Designing a minibinder against ribonuclease VapC

A proline set within a helix is the landmark of this site on ribonuclease VapC from Actinomycetes. Around it lies a largely helical, leucine-rich surface, which runs past an arginine to a loop bearing an aspartate. The binder is a helical protein of 65 residues that meets this surface with its first two helices.

Target sequence: MTTPLTAFDADVLIYAATAGHPLGERVSALFSDTAPAKAPGSDTGAAAGPVGVGSVLLLPEVLTKPLRADADSAETAALISLLSRLELLPLTEPTARLALALGSRYGLRPADAAHLATAVAAGADRFLTNNRKDFPQQAITEISVVHPDQLP

Starting binder sequence: MSAEEKEVSLFRSLLEAFEFMRENGLMDDDEERDFREALRRFRIRRLSKFLSEEELREYEDRIDQ

The two are predicted to dock like this:
Amino acid sequence: MTTPLTAFDADVLIYAATAGHPLGERVSALFSDTAPAKAPGSDTGAAAGPVGVGSVLLLPEVLTKPLRADADSAETAALISLLSRLELLPLTEPTARLALALGSRYGLRPADAAHLATAVAAGADRFLTNNRKDFPQQAITEISVVHPDQLP
Amino acid sequence: MSAEEKEVSLFRSLLEAFEFMRENGLMDDDEERDFREALRRFRIRRLSKFLSEEELREYEDRIDQ
């Protein structure tokens, strides 16, 4: 049995870095160290592997405003820490073509299309987002869309 | 990898994304200004305590291109 591979949208990372945000607490739980610290080798390992995946485009989308506002803030530090726990995948030409197809099919802005395409191309088990309007759970068939309030 | 190494690595990825987007015309003037400012603040406020002045100057030069 393996842990589900989660791909992340930008909004849920912002929630996770926002103190007291109820949905953010659910997202943050995915980043807690559940692997035993003592586990030898790679059968478990706190922070040994990434928590999940995302597009490299998450970096400017998530970090530009907080870095400009206050690079030393707790929010900025939390966002950097969360992003450092993800495998951030480049937008390769095949993934960009998939983004075009998905964006056209679902009416997505380029950044949203890139996030969804990255999730699908990586073979993620789920795409975690709270943007219900742009990623309607009932309509998107290429990947399971999950919302933070649906996390255990 | 240490928290410091991860933060420097993340900064490099962010800088590379900026360079790619600038070189390919993927930002308007406001977006480029905002992104460049974010990189400057990341460098000055967060990386200055981990890196030598020589390393920081190299990054400054890339940011300012």

All structures here are computed rather than measured, and every effect on binding is a judgment drawn from how a structure prediction model rates the interface. Each variant is made from the best design so far, called the parent.

Variant 1. R45->K changes a residue on binder helix 2 that rests against the target's loop residues A71 and D72 and forms a salt bridge with D72. Predicted affinity increases, and the variant becomes the parent. K45 still touches A71 but no longer meets D72, and the binder's neighboring R46 stops packing against A71. Lysine keeps the positive charge in a smaller end group that may fit more easily beside the loop, but the lost contacts do not themselves explain the gain.

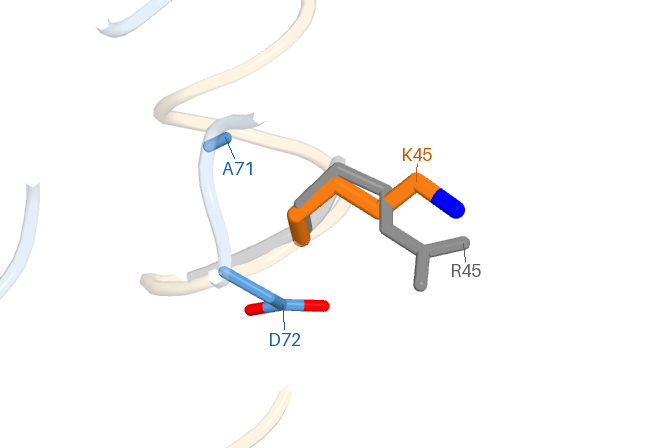
R45->K beside target A71 and D72, with the old side chain in gray, the new one in orange and target residues in blue. Dashes in these pictures mark polar contacts in a single prediction; some don't hold up in repeat predictions, and the text doesn't count them.

Variant 2. E7->Q/R46->Y alters both contact helices. In the parent, E7 lies against target I80, while R46 hydrogen bonds to the backbone of target A71 and rests on A77 and I80. The variant scores far below the parent and is dropped. The model cannot place the binder with confidence, so there are no new contacts to interpret. Losing the arginine's hold on the loop is a plausible cause, although either replacement could be responsible.

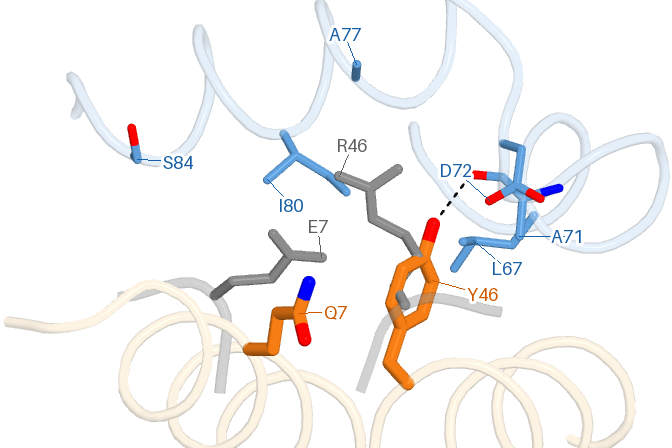
E7->Q/R46->Y with target L67, A71, D72, A77, I80 and S84.

Variant 3. K6->Q/R41->N removes two positive charges from the binder. K6 touches target S84 and sits near target R85, while R41 lies along target L67 and R68 and hydrogen bonds to the R68 backbone. This is a better predicted binder, and both replacements are carried forward. Q6 keeps the S84 contact, though binder L10 loses its own, and N41 hydrogen bonds to the backbone of L67. Both old side chains sit near target arginines, so reduced repulsion is a likely reason, but their contributions cannot be separated.

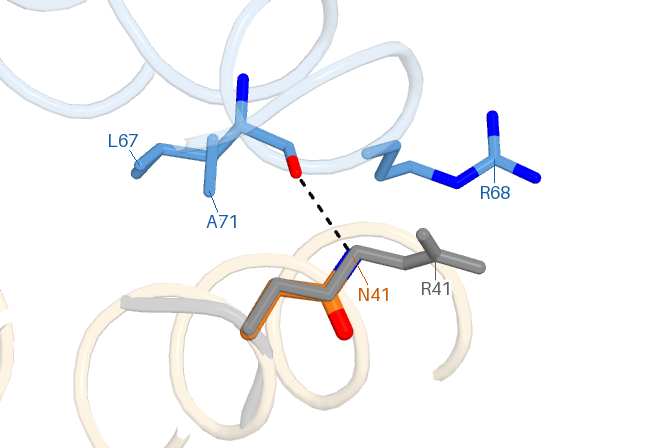
R41->N with target L67, R68 and A71.

Variant 4. L14->Y puts an aromatic ring on helix 1, where the leucine contacts target L59 and the landmark proline, P60. Predicted affinity is essentially unchanged, so the parent stays. Y14 keeps both contacts, reaches target L63 and L67, and hydrogen bonds to T64. Binder M21 also meets P60, and binder F35 meets T64. There is evidently room for a ring, but the contacts do not reveal why the added packing brings no benefit.

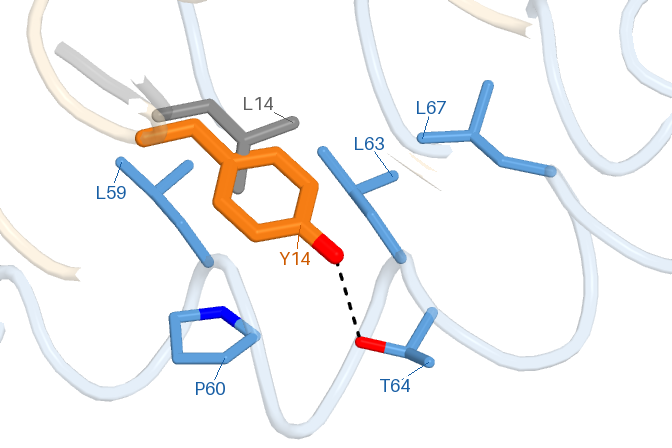
L14->Y with target L59, P60, L63, T64 and L67.

Variant 5. L14->Y/F35->M pairs the same tyrosine with a replacement on helix 2. Both old residues touch target P60, and L14 also touches L59. The variant scores about level with the parent and is not kept. Y14 makes the same contacts as before, M35 stays on P60, and binder M21 now reaches target L57. Comparison with variant 4 suggests that a flexible methionine covers the proline about as well as phenylalanine does.

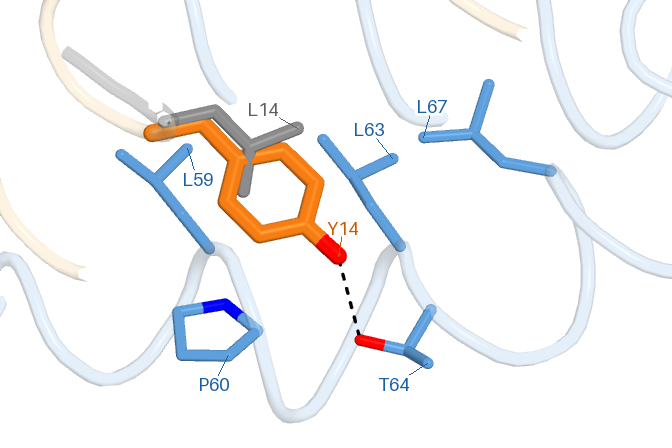
The L14->Y replacement of this pair, among target L59, P60, L63, T64 and L67.

Variant 6. S13->Q/A17->V/R57->E changes three binder residues with little part in the interface. S13 grazes target L59, while A17 on helix 1 and R57 on helix 3 have no consistent partner on the target. The variant scores above the parent and takes its place. V17 now sits against target V56 and P60, Q13 only brushes L59 and L88, and E57 remains out of contact. Valine's extra methyl groups extending the nonpolar interface offer the simplest explanation, though no variant tests that replacement alone.

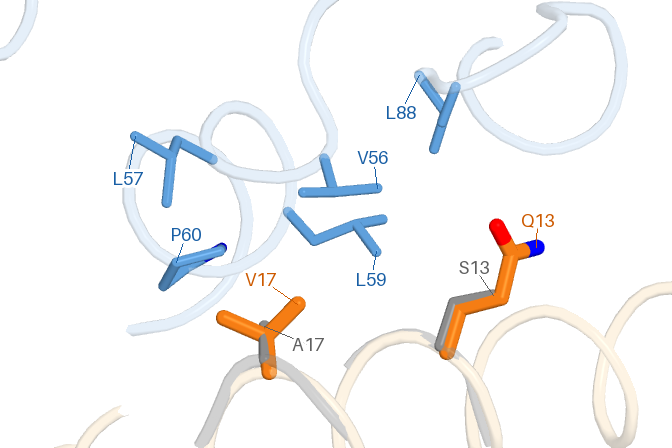
S13->Q/A17->V with target V56, L57, L59, P60 and L88.

Variant 7. F35->M/R46->V replaces the ring on target P60 and the arginine that spans target A71, A77 and I80. Predicted affinity decreases, and the parent is retained. M35 still covers P60, but V46 makes no lasting contact. Binder E7 leaves I80, and a salt bridge that the parent makes between its K49 and target D72 is lost. Binder K45 picks up the A71 backbone, D72 and I80, apparently without making up the difference. Since F35->M looks neutral in variant 5, the short valine is the likelier cause.

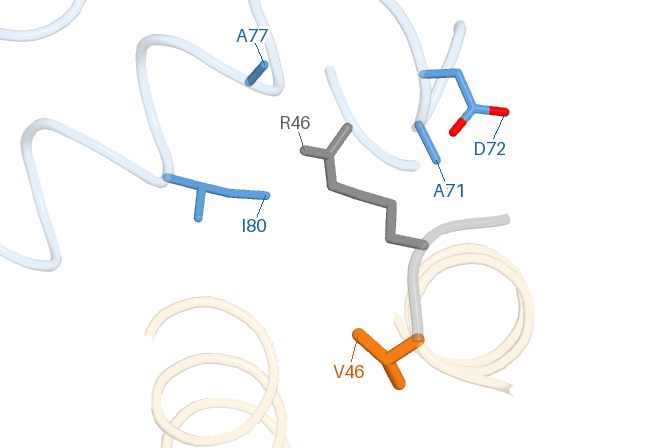
R46->V with target A71, D72, A77 and I80.

Variant 8. D34->N neutralizes a helix 2 aspartate that lies against target R68 and forms a salt bridge with it. The result is neither a better nor a poorer predicted binder, and D34 stays. N34 remains against R68 and makes a hydrogen bond in place of the salt bridge. A polar partner of similar size therefore seems sufficient here, even without a charge.

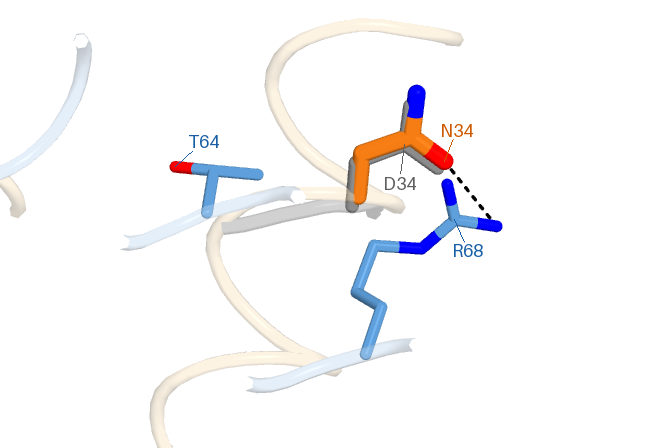
D34->N with target T64 and R68.

Variant 9. F35->M/E37->D changes the residue on target P60 and shortens a glutamate that, in this parent, touches target R68 and forms a salt bridge with it. Predicted affinity holds about steady, and neither replacement is adopted. M35 keeps the proline contact, and D37 keeps both interactions with R68. The long, flexible target arginine can probably accommodate an acid of either length.

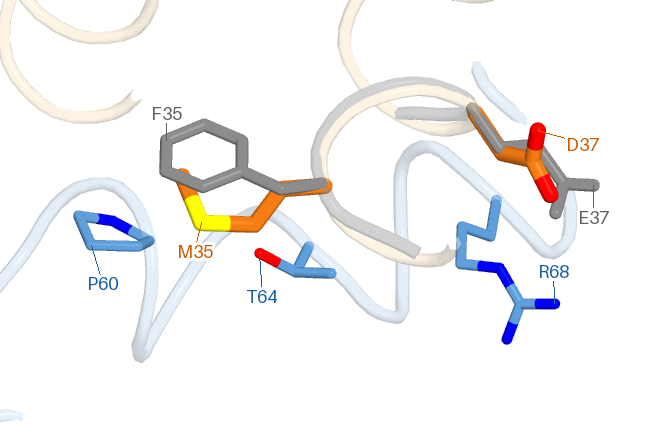
F35->M/E37->D with target P60, T64 and R68.

Variant 10. Q6->N/R46->S shortens two binder side chains, the first touching target S84 and the second engaging the A71 backbone, A77 and I80. This is a far poorer predicted binder and is discarded. N6 still reaches S84, whereas S46 has no stable contact, and binder K49 again loses target D72. Serine seems too short to reach the loop, although a contribution from N6 cannot be excluded.

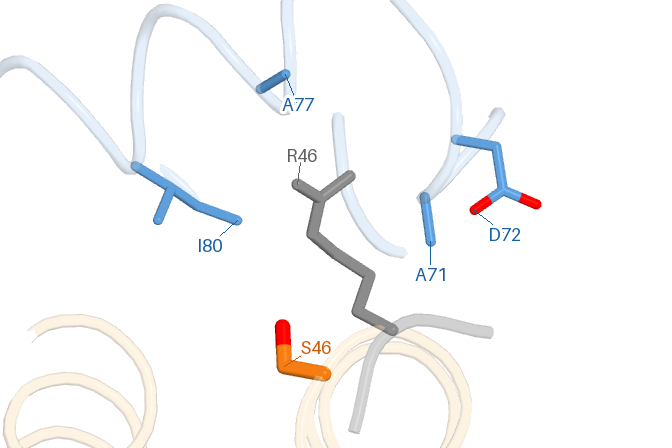
R46->S with target A71, D72, A77 and I80.

Variant 11. R46->K changes only the arginine that contacts target A71, A77 and I80, and preserves its charge. The variant scores below the parent, so R46 stays. K46 merely grazes A71 and I80, the backbone hydrogen bond is gone, and so is the salt bridge from binder K49 to target D72. This isolates position 46 and shows that positive charge is not enough in the model. Arginine's longer reach and flat guanidinium group probably let it hydrogen bond and pack at once.

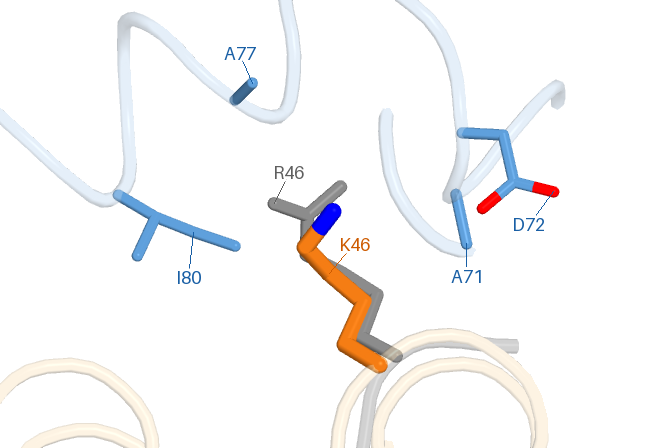
R46->K with target A71, D72, A77 and I80.

Variant 12. L10->F/L14->I/R46->Y replaces two helix 1 leucines along with the arginine at the target loop. L10 rests on target L59, I80 and L83, and L14 on L59 and P60. Predicted affinity decreases sharply, and the parent stands. F10 adds target L63, I14 loses P60, and Y46 keeps I80 and the A71 backbone hydrogen bond but loses A77. Binder Q6, E7 and K49 lose their contacts with S84, I80 and D72 respectively, while K45 gains a salt bridge to D72. Such scattered changes suggest that the binder sits differently. Both variants containing Y46 fare very badly, but neither isolates it.

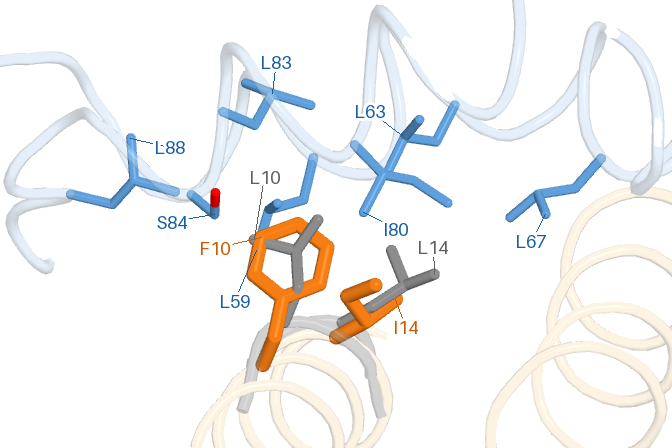
L10->F/L14->I with target L59, L63, L67, I80, L83, S84 and L88.

Variant 13. E7->L/D34->W exchanges two binder acids for hydrophobic residues. E7 touches target I80, and D34 pairs with target R68. The variant is a poorer predicted binder and is set aside. L7 still contacts I80, and W34 lies against R68 without a salt bridge. Binder Q6 and K49 lose target S84 and D72, while K45 touches D72 and R46 gains a hydrogen bond to the target S73 backbone. Variant 8 gives up the R68 salt bridge at no evident cost, so tryptophan's bulk or the change at position 7 is the more likely problem.

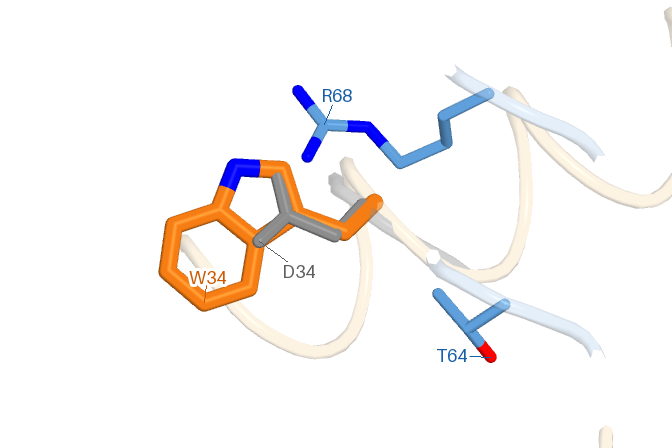
D34->W with target T64 and R68.

Variant 14. A38->I enlarges a small helix 2 residue that sits against target T64 and L67. Predicted affinity decreases, and the alanine is kept. I38 touches the same two residues and finds no new partner. The helices probably approach closely here, leaving room for a methyl group but little for a branched side chain.

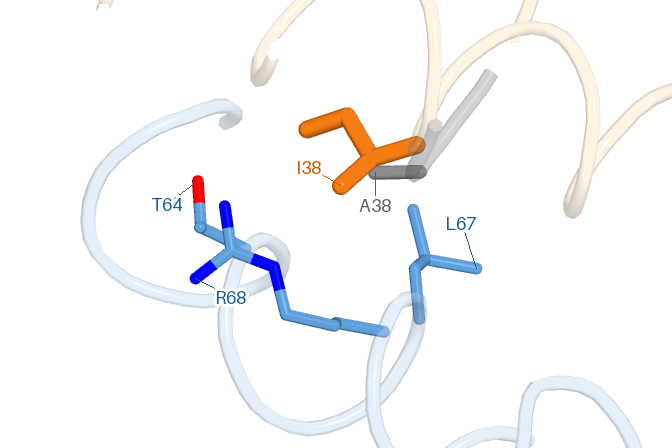
A38->I with target T64, L67 and R68.

Variant 15. F35->Q/F42->M/L56->F removes two rings from helix 2 and adds one to helix 3. F35 touches target P60, F42 spans target L67 and I80, and the binder's L56 has no regular target contact. The variant scores about the same as the parent and is not carried forward. Q35 stays on P60, M42 keeps only L67, and F56 remains out of contact. Binder Q6, L10 and K49 lose target S84, I80 and D72 respectively, while R46 gains packing against A71. Why these losses cost so little is unclear, but they caution against blaming earlier declines on the K49 salt bridge alone.

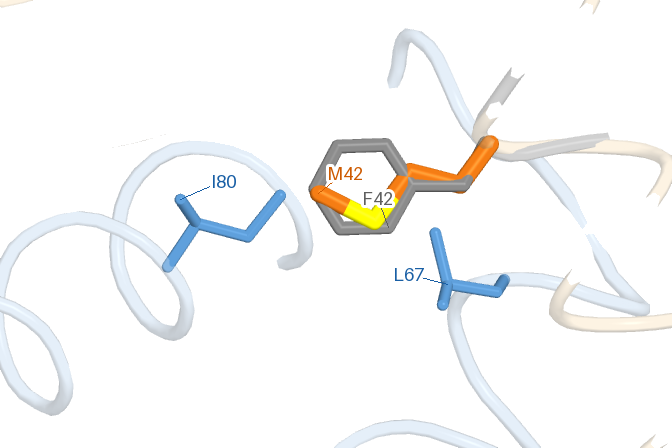
F42->M with target L67 and I80.

Variant 16. L14->F/F35->A enlarges the leucine on target L59 and P60 and trims the phenylalanine that shares P60 with it. Predicted affinity hardly moves, and the parent remains. F14 keeps both contacts and extends to target L63 and L67, A35 only skims T64, and binder K49 loses its salt bridge to D72. The new ring may compensate for the one removed, or position 35 may simply contribute little.

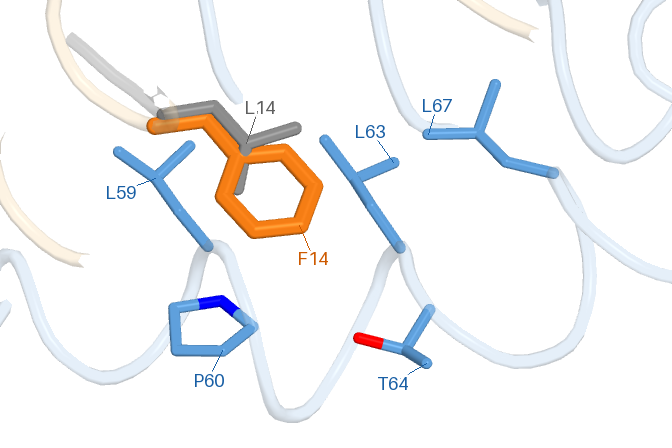
L14->F with target L59, P60, L63, T64 and L67.

The best design overall is variant 6, which carries K6->Q/S13->Q/A17->V/R41->N/R45->K/R57->E relative to the start. It is a far better predicted binder than the starting design, and its interface is modelled with confidence.

Final binder sequence: MSAEEQEVSLFRQLLEVFEFMRENGLMDDDEERDFREALRNFRIKRLSKFLSEEELEEYEDRIDQ

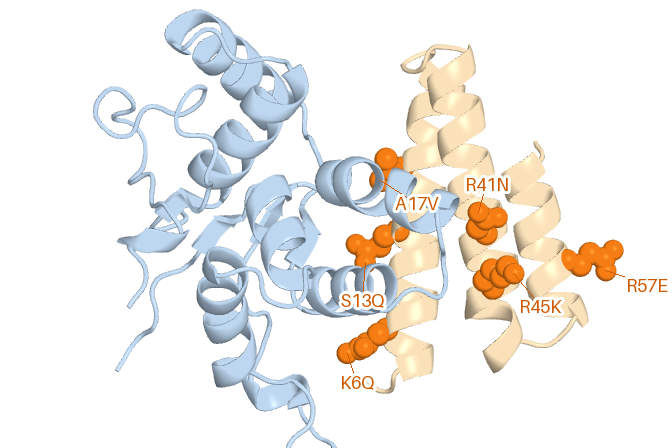
The final complex, with the target in pale blue, the binder in pale orange and the side chains that differ from the start as orange spheres.

Against this target, the predictions favor a nonpolar center with polar contacts around it. Binder L10, L14 and V17 cover the patch formed by target V56, L59, P60, I80 and L83, while A38 and F42 meet T64, L67 and I80. Position 38 does better small, and position 14 accepts an aromatic ring without gaining from it. The clearest preference is for arginine at binder position 46, where it hydrogen bonds to the target's A71 backbone and lies across A77 and I80. Every variant that replaces it scores lower, including the one with lysine alone.

Around the edge, the predictions favor lysine over arginine at binder position 45, and neutral amides at 6 and 41, tested together, over positive charges near the target's arginines. Target R68 is suited by an acid or a small amide at binder position 34 and by either acid at 37. Position 35 appears permissive, though it is only ever changed alongside other residues. The changes to avoid are replacing R46, adding branched bulk at 38, and making positions 7 and 34 hydrophobic together. Additional contacts alone are no assurance of higher predicted affinity.